# Designing a nanobody against a mixed greasy and polar strand surface on a DUF1828 domain

This site poses a problem of matching. Its strands and a neighboring loop expose oily side chains, which favor nonpolar partners, but charged groups and open backbone positions lie among them. A binder has to cover the first without stranding the second.

The target is a DUF1828 domain-containing protein from Clostridium, and the binder is a nanobody (VHH). All structures and effects on binding described here were computed by a model and its interface score; none was measured. Both chains are numbered sequentially, not by an antibody scheme.

Target sequence: MEIKFNGQNCNIIFSKYENGNTEFKIYDENGKAILSPTVDIGYKMNKEYVTLKNRDMTDSLGKELQEAGVLLKKMDSVTLEHSGALSIYILTDKARENL

Starting nanobody: EVQLVESGGGLVQPGGSLRLSCAASGYTSSIFATGWYRQAPGKGREFVAAIFTGGLTLYADSVKGRFTISRDNSKNTVYLQMNSLRAEDTAVYYCAANTNVETFSLYWGQGTQVTVSS

Modelled complex:
Amino acid sequence: MEIKFNGQNCNIIFSKYENGNTEFKIYDENGKAILSPTVDIGYKMNKEYVTLKNRDMTDSLGKELQEAGVLLKKMDSVTLEHSGALSIYILTDKARENL
Amino acid sequence: EVQLVESGGGLVQPGGSLRLSCAASGYTSSIFATGWYRQAPGKGREFVAAIFTGGLTLYADSVKGRFTISRDNSKNTVYLQMNSLRAEDTAVYYCAANTNVETFSLYWGQGTQVTVSS
């Protein structure tokens, strides 16, 4: 899936964690991995959901991925005891075509 | 540290209903998700349902429309209402909780047996 991320042309590659939960990574136009924004929280989730771990409480990564057409809507968030937050999103229809 | 205790299992006929309870104790303010897994003899543990502190609920496709997960925060208790039970729902049901510590490991209860048989 091609997107614009941080003003750059990037590719999102979708895959699965061992439990079948959705994972994605962001690569630059040269195929170099630049970000792995998803985490697996242990619970089996429907394929349209992803969980992001943000070190920043402003959730700027989730907002940018919404603007890029990857994430549709934030469904929940949880503050982590020692760092950041978890944000659960539902994927856009366009992103789901890559599952 | 979190401790989970399940209750409400039993023997029921096909089409019947049961309500499972999962009471949490210890460092319960750290819990951000509580849910249910089940394990039939000779199979691995299978996800059933989960509820997150913000209210998001998730269900396995096999139980959607029949099972409802809910939470009573005043009692630190999560419930699984199981309706229209079928023989394939027979399993040991385990409560599991995820905490806000970095490991994302699940804490498990000891399990409660649900048997659906005529």
């Amino acid at each position: 899936m091609e997107i614009k991320f941080n003003g750059q042309n990037c590719n999102i590659i979708f895959s699965k964690y061992e439990n079948g939960n959705t994972e994605f990574k962001i690569y630059d136009e040269n195929g170099k991995a630049i970000l792995s924004p998803t985490v697996d929280i242990g619970y089996k989730m429907n394929k349209e959901y992803v969980t992001l771990k943000n070190r920043d409480m402003t959730d700027s990564l989730g907002k940018e991925l919404q603007e890029a057409g990857v994430l549709l809507k934030k469904m929940d968030s949880v503050t982590l005891e020692h760092s950041g937050a978890l944000s659960i999103y539902i994927l856009t229809d366009k992103a789901r075509e890559n599952l | 540290e979190v401790q989970l205790v399940e209750s409400g299992g039993g023997l029921v006929q096909p089409g019947g209903s049961l309500r499972l309870s999962c009471a949490a104790s210890g460092y319960t303010s750290s819990i951000f998700a509580t849910g249910w897994y089940r394990q039939a003899p000779g199979k691995g543990r299978e996800f059933v349902a989960a509820i997150f502190t913000g209210g998001l609920t998730l269900y396995a496709d096999s139980v959607k429309g029949r099972f409802t997960i809910s939470r009573d925060n005043s009692k630190n208790t999560v419930y699984l209402q199981m309706n229209s039970l079928r023989a394939e729902d027979t399993a040991v049901y385990y409560c599991a909780a995820n905490t806000n510590v970095e490991t994302f490991s699940l804490y498990w209860g000891q399990g409660t047996q649900v048997t659906v048989s005529s």

On the target, Ile41, Met45, Tyr49, Val78, Leu80, Leu86 and Ile88 supply most of the nonpolar surface, while Lys44, Lys53 and Asp76 add charge. In the starting model, the binder met them mainly through its second and third binding loops, CDR2 and CDR3. Each round mutated the reference, meaning the best design so far, and a variant became the new reference only if it ranked higher.

## 1. Leucine 56 to aspartate, alanine 96 to tyrosine

Leu56, in CDR2, packed against the target's Tyr49, Met75, Asp76 and Ile88. Ala96, in CDR3, made a backbone hydrogen bond to the target's Tyr43. The double mutation was predicted to destabilize the complex, so the reference stayed. The variant's pose was too uncertain to read contacts from. Aspartate probably suited this spot poorly, being charged where leucine was oily and sitting near the target's own Asp76.

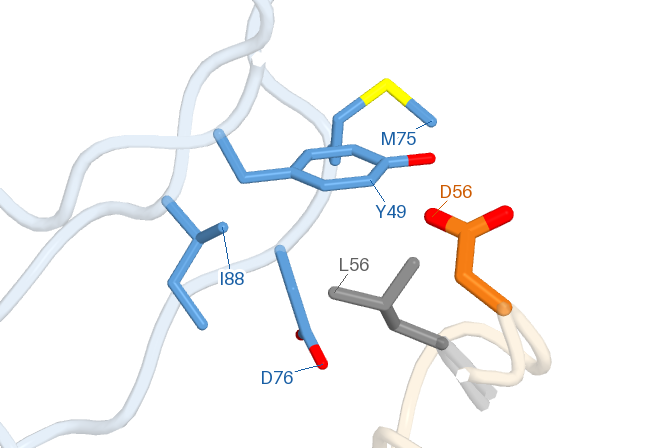
Leucine 56 to aspartate, with the old side chain gray, the new one orange and the target's Tyr49, Met75, Asp76 and Ile88 blue. Dashes in these pictures mark polar contacts in a single prediction; the text counts only contacts that most of the models share.

## 2. Phenylalanine 52 to tryptophan, threonine 53 to glutamate

Phe52, in CDR2, packed on the target's Ile41 and Ile88; its neighbor Thr53 only grazed Asp76 and Val78. By the score, the pair was about level with the reference, which was retained. Trp52 kept both isoleucines and added Asp76 and Ser77, while Glu53 made only slight contact with Val78. Leu56 lost its packing on Tyr49, which may have offset the gain.

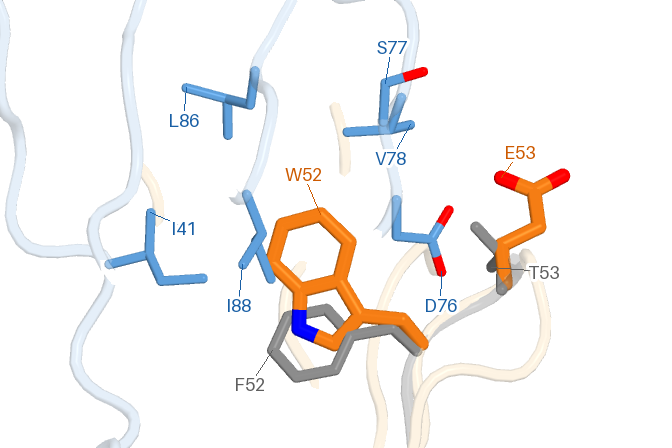
Phenylalanine 52 to tryptophan and threonine 53 to glutamate, beside the target's Ile41, Asp76, Ser77, Val78, Leu86 and Ile88.

## 3. Threonine 53 to serine, leucine 58 to phenylalanine

Thr53 still had its marginal contacts with the target's Asp76 and Val78. Leu58, at the end of CDR2, packed on Met45 and Tyr49. This variant ranked higher and became the new reference, carrying both mutations. Phe58 held Met45 and Tyr49 and also reached Ile88; Ser53 remained marginal. The larger aromatic surface at 58 is the likelier source of the gain, though the two changes were not separated.

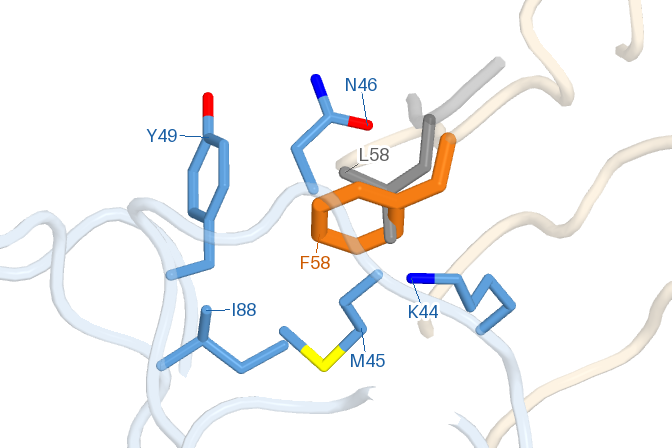
Leucine 58 to phenylalanine, beside the target's Lys44, Met45, Asn46, Tyr49 and Ile88.

## 4. Phenylalanine 52 to leucine, leucine 106 to tyrosine

In the new reference, Phe52 packed on the target's Ile41, Asp76, Ser77 and Ile88, and Leu106, in CDR3, packed on Tyr43. The combination was inferior by the score and was dropped. Leu52 kept the isoleucines and touched Val78, but lost Asp76 and Ser77. Tyr106 exchanged its packing for a side-chain hydrogen bond to the backbone of Gly42. Losing nonpolar contact at both positions may explain the drop.

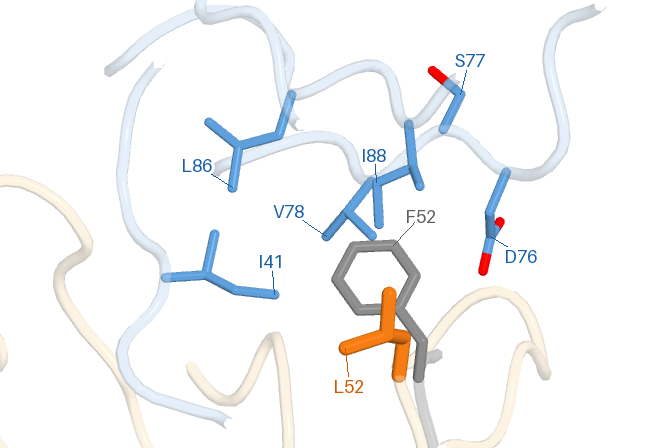
Phenylalanine 52 to leucine, beside the target's Ile41, Asp76, Ser77, Val78, Leu86 and Ile88.

## 5. Phenylalanine 58 to tyrosine, phenylalanine 104 to serine

Phe58 packed on the target's Met45, Tyr49 and Ile88. Phe104, in CDR3, covered Val39, Asp40, Ile41 and Leu86. Together the mutations were computed to be unfavorable, and the reference held. Tyr58 gained hydrogen bonds to Asn46, but Ser104 touched only Asp40. The small, polar serine probably left oily surface uncovered, at a cost that the new hydrogen bonds did not repay.

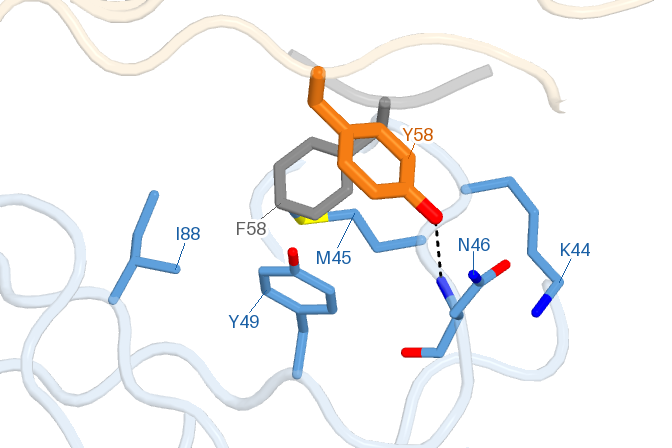
Phenylalanine 58 to tyrosine, beside the target's Lys44, Met45, Asn46, Tyr49 and Ile88.

## 6. Serine 53 to leucine, glycine 54 to threonine

Ser53 lightly touched the target's Ser77 and Val78, and Gly54 made a backbone hydrogen bond to Asp76. The pair was expected to reduce affinity and was not kept. Yet the model showed more contacts: Leu53 packed on Val78 and bonded to Asp76 through its backbone, while Thr54 added hydrogen bonds to Asp76 and the backbone of Met75. The contacts do not explain this result.

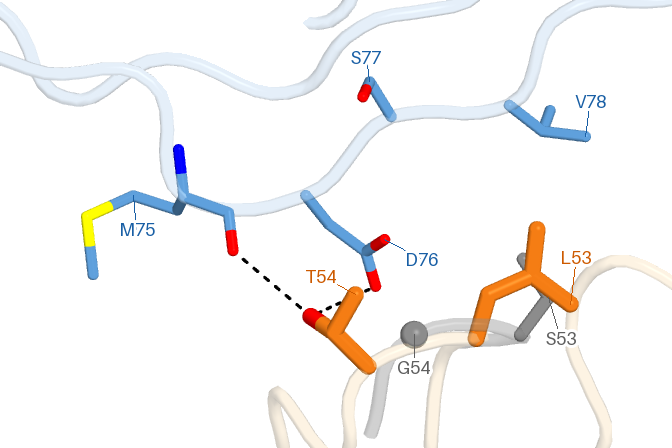
Serine 53 to leucine and glycine 54 to threonine, beside the target's Met75, Asp76, Ser77 and Val78.

## 7. Glycine 55 to alanine, phenylalanine 104 to methionine

Gly55, in CDR2, bonded to the target's Asp76 through its backbone; Phe104 covered Val39, Asp40, Ile41 and Leu86. The variant ranked lower, leaving the reference in place. No reliable contacts could be read from its pose. Methionine is oily but not aromatic, so the loss of the ring at 104 may have mattered, although alanine 55 could share the blame.

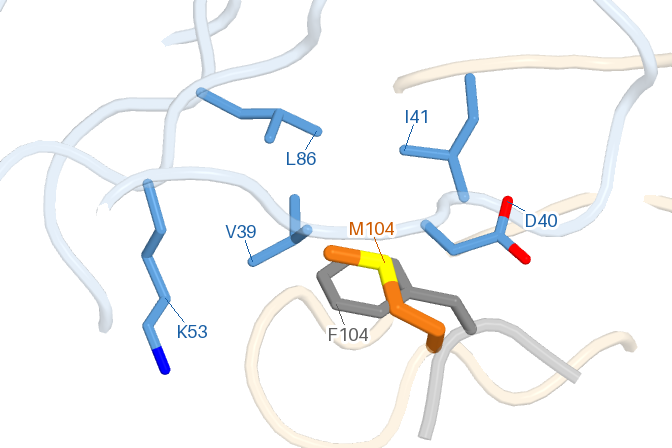
Phenylalanine 104 to methionine, beside the target's Val39, Asp40, Ile41, Lys53 and Leu86.

## 8. Phenylalanine 52 to serine, phenylalanine 104 to aspartate

Both phenylalanines touched the target's Ile41; Phe52 also reached Asp76, Ser77 and Ile88, and Phe104 reached Val39, Asp40 and Leu86. The double mutation was predicted to destabilize the complex strongly, and the reference was unchanged. The model did not settle on a trustworthy pose. The likely problem was replacing two large nonpolar groups with a small polar one and a charged one.

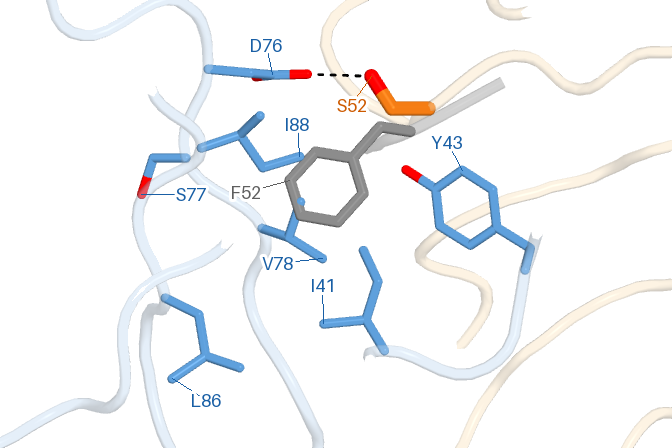
Phenylalanine 52 to serine, beside the target's Ile41, Tyr43, Asp76, Ser77, Val78, Leu86 and Ile88.

## 9. Phenylalanine 52 to leucine, asparagine 98 to glutamine

Phe52 made the contacts just described. Asn98, in CDR3, used its side chain to hydrogen-bond to the backbone of the target's Ile41 and also packed on Tyr43. This pair fell far below the reference and was discarded. Its contacts could not be assigned with confidence. Glutamine keeps the amide but is longer, so it may not have preserved the bond to Ile41; the share due to Leu52 is unknown.

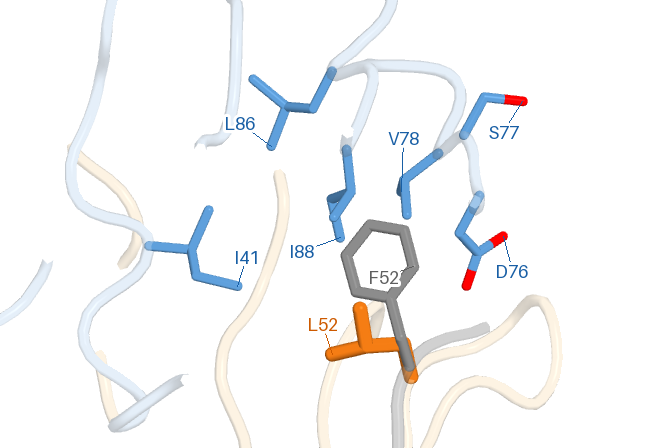
Phenylalanine 52 to leucine, beside the target's Ile41, Asp76, Ser77, Val78, Leu86 and Ile88.

## 10. Glycine 35 to glutamate, phenylalanine 58 to proline

Gly35, in CDR1, made a backbone hydrogen bond to the target's Tyr43, and Phe58 packed on Met45, Tyr49 and Ile88. The combination was computed to be highly unfavorable, so the reference stood. The predicted pose was too unsure to interpret. Proline lacks phenylalanine's aromatic surface, and glutamate brings bulk and charge where there was no side chain; either could have contributed.

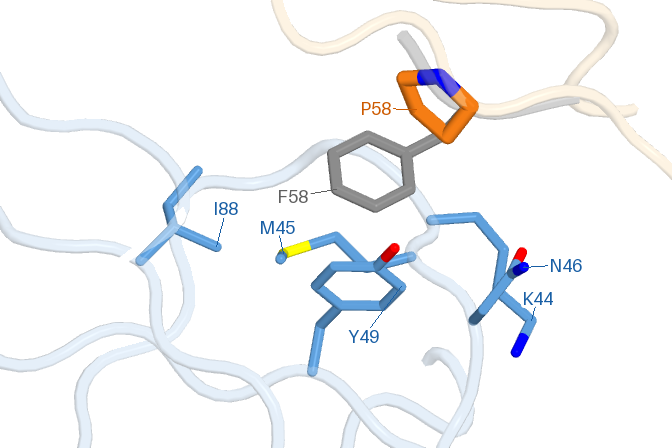
Phenylalanine 58 to proline, laid onto the earlier design's pose, beside the target's Lys44, Met45, Asn46, Tyr49 and Ile88.

## 11. Tyrosine 59 to isoleucine, phenylalanine 104 to threonine

Tyr59, just after Phe58, made only slight contact with the target's Asn46, whereas Phe104 packed on Val39, Asp40, Ile41 and Leu86. The mutations were expected to reduce affinity greatly and were not adopted. No dependable new contacts emerged. Because Phe104 had the larger contact, its change to a smaller, more polar threonine is the likelier cause.

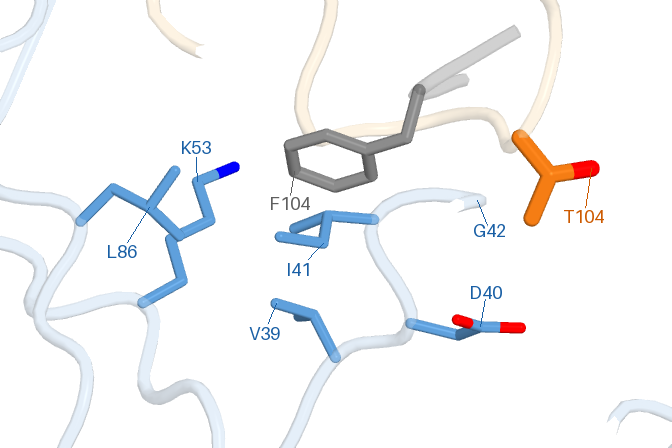
Phenylalanine 104 to threonine, beside the target's Val39, Asp40, Ile41, Gly42, Lys53 and Leu86.

## 12. Phenylalanine 58 to leucine, phenylalanine 104 to leucine

Phe58 lay on the target's Met45, Tyr49 and Ile88, and Phe104 on Val39, Asp40, Ile41 and Leu86. The variant was inferior by the score, and the reference remained. Leu58 lost Ile88, while Leu104 retained only faint contact with Asp40, Ile41 and Leu86. Elsewhere, Tyr27 gained a hydrogen bond to Glu81. Leucine is oily too, so the smaller, non-aromatic surface is the probable weakness.

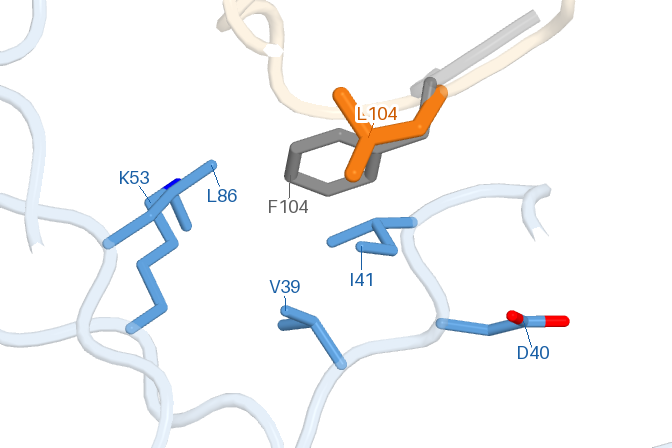
Phenylalanine 104 to leucine, beside the target's Val39, Asp40, Ile41, Lys53 and Leu86.

## 13. Glutamate 102 to glutamine, phenylalanine 104 to valine

Glu102, in CDR3, lightly touched the target's Lys53 and Ser83; Phe104 had its usual packing on Val39, Asp40, Ile41 and Leu86. The pair ranked far lower and was set aside. Its pose supported no firm contact reading. Valine offers much less surface than phenylalanine, and glutamine removes a negative charge near Lys53, but the two effects cannot be divided.

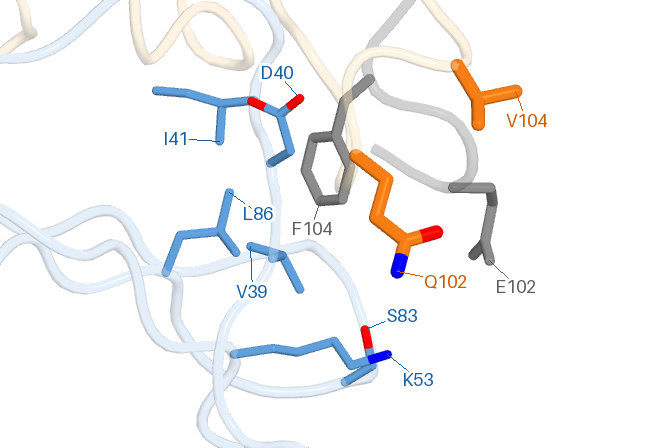
Phenylalanine 104 to valine and glutamate 102 to glutamine, beside the target's Val39, Asp40, Ile41, Lys53, Ser83 and Leu86.

## 14. Phenylalanine 32 to leucine, phenylalanine 52 to tyrosine

Phe32, in CDR1, packed on the target's Val78 and Leu86; Phe52 packed on Ile41, Asp76, Ser77 and Ile88. These mutations were predicted to destabilize the complex, and the reference was kept. Leu32 held only Val78. Tyr52 gained Met45 and a side-chain hydrogen bond to the backbone of Tyr43, but lost Asp76 and Ser77. The reduced packing may have outweighed the added bond.

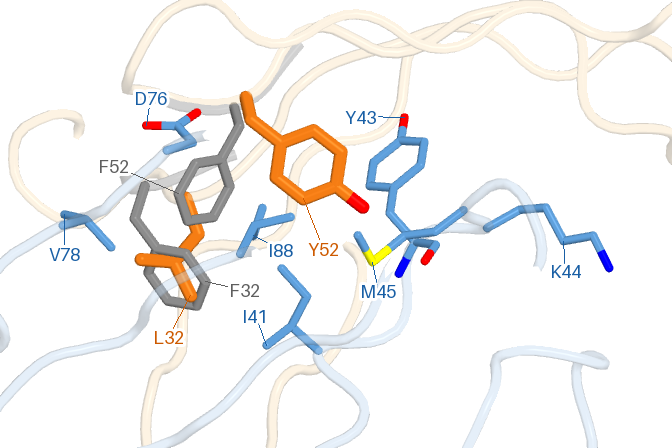
Phenylalanine 52 to tyrosine and phenylalanine 32 to leucine, beside the target's Ile41, Tyr43, Lys44, Met45, Asp76, Val78 and Ile88.

## 15. Phenylalanine 58 to leucine, leucine 106 to phenylalanine

Phe58 touched the target's Met45, Tyr49 and Ile88, and Leu106 touched Tyr43. The exchange was computed to be unfavorable and went no further. Leu58 again lost Ile88. Phe106 kept Tyr43 and added Gly42, but Val101 lost its backbone hydrogen bond to Lys53 and its packing on Leu80. The smaller side chain at 58 probably contributed.

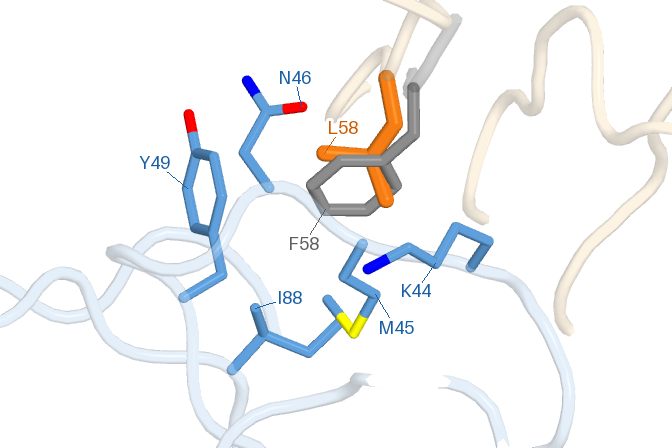
Phenylalanine 58 to leucine, beside the target's Lys44, Met45, Asn46, Tyr49 and Ile88.

## 16. Glycine 55 to lysine, phenylalanine 58 to aspartate

Gly55 made a backbone hydrogen bond to the target's Asp76, and Phe58 packed on Met45, Tyr49 and Ile88. The variant ranked below the reference, which did not change. Lys55 kept the backbone bond. Asp58 hydrogen-bonded to Asn46 and stayed on Tyr49, but lost Met45 and Ile88. A charged group was probably a poor substitute for the ring's nonpolar contact.

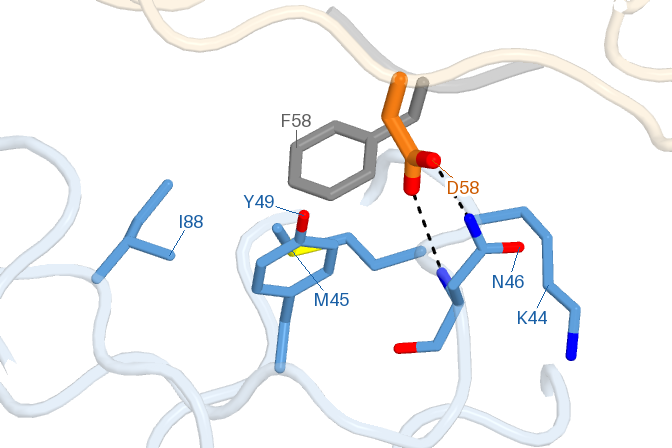
Phenylalanine 58 to aspartate, beside the target's Lys44, Met45, Asn46, Tyr49 and Ile88.

## 17. Leucine 56 to tryptophan, phenylalanine 58 to tryptophan

Leu56 packed on the target's Tyr49, Met75, Asp76 and Ile88 and bonded to Asp76 through its backbone; Phe58 packed on Met45, Tyr49 and Ile88. The pair was predicted to stabilize the complex strongly and became the new reference. Trp56 kept its contacts and added Met45. Trp58 kept Met45, exchanged Tyr49 and Ile88 for Ile41 and Tyr43, and hydrogen-bonded through its side chain to the backbone of Lys44. Tryptophan's combination of broad aromatic surface and a polar N–H probably suited this mixed site, but the two changes were not tested apart.

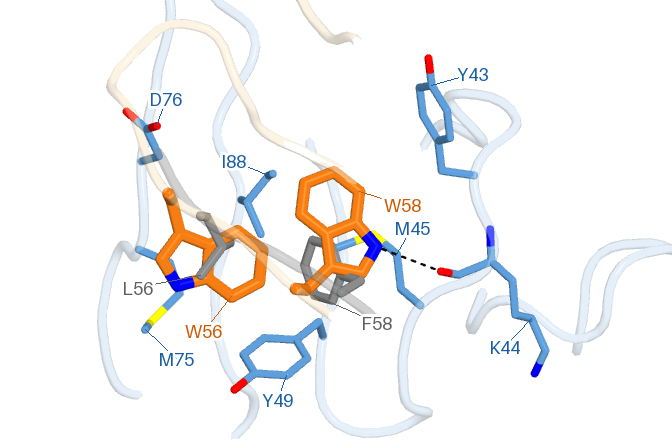
Leucine 56 to tryptophan and phenylalanine 58 to tryptophan, beside the target's Tyr43, Lys44, Met45, Tyr49, Met75, Asp76 and Ile88.

## The best design and what this target wants

The design from round 17 was the best overall and ranked far above the start. It carried serine 53, tryptophan 56 and tryptophan 58, and its modelled interface was moderately confident.

Final nanobody: EVQLVESGGGLVQPGGSLRLSCAASGYTSSIFATGWYRQAPGKGREFVAAIFSGGWTWYADSVKGRFTISRDNSKNTVYLQMNSLRAEDTAVYYCAANTNVETFSLYWGQGTQVTVSS

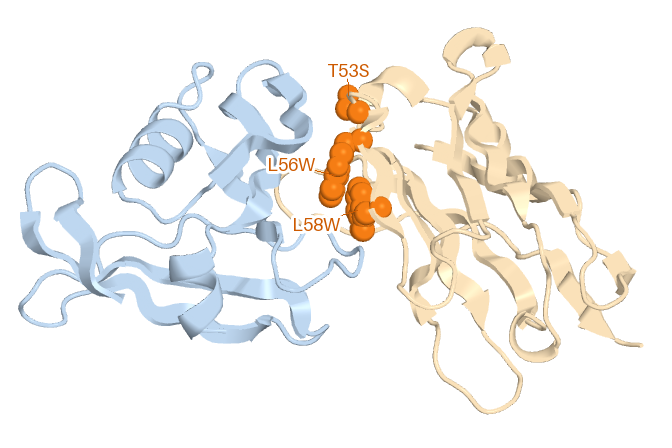
The whole final complex, with the target pale blue, the binder pale orange and the side chains that differ from the start shown as orange spheres.

The predictions favor large aromatic side chains at 56 and 58, facing the target's Met45, Tyr49 and nearby nonpolar surface. At 58, the variants with leucine, tyrosine, aspartate or proline all ranked below the phenylalanine reference, though each carried a second mutation. Hydrogen bonds to Asn46 did not rescue the tyrosine or aspartate variants.

Phenylalanine is the safest choice at 104, over Ile41 and Leu86: every variant that replaced it ranked lower, whether the newcomer was oily, polar or charged. Phenylalanine also looks sound at 52, where tryptophan, paired with glutamate 53, was about equal. Partner mutations leave some doubt at both positions.

The predictions also favor keeping the polar anchors: the Asn98 side chain on the backbone of Ile41, and the backbone bonds from Gly35 to Tyr43 and from Gly54 and Gly55 to Asp76. Variants altering these residues ranked lower, but never in isolation. Glu102 is worth keeping too, since the final model pairs it with Lys53 in a salt bridge.

What to avoid is trading broad nonpolar contact for small or charged groups in the center of the site, or counting hydrogen bonds as proof of improvement. Round 6 added several and still ranked lower.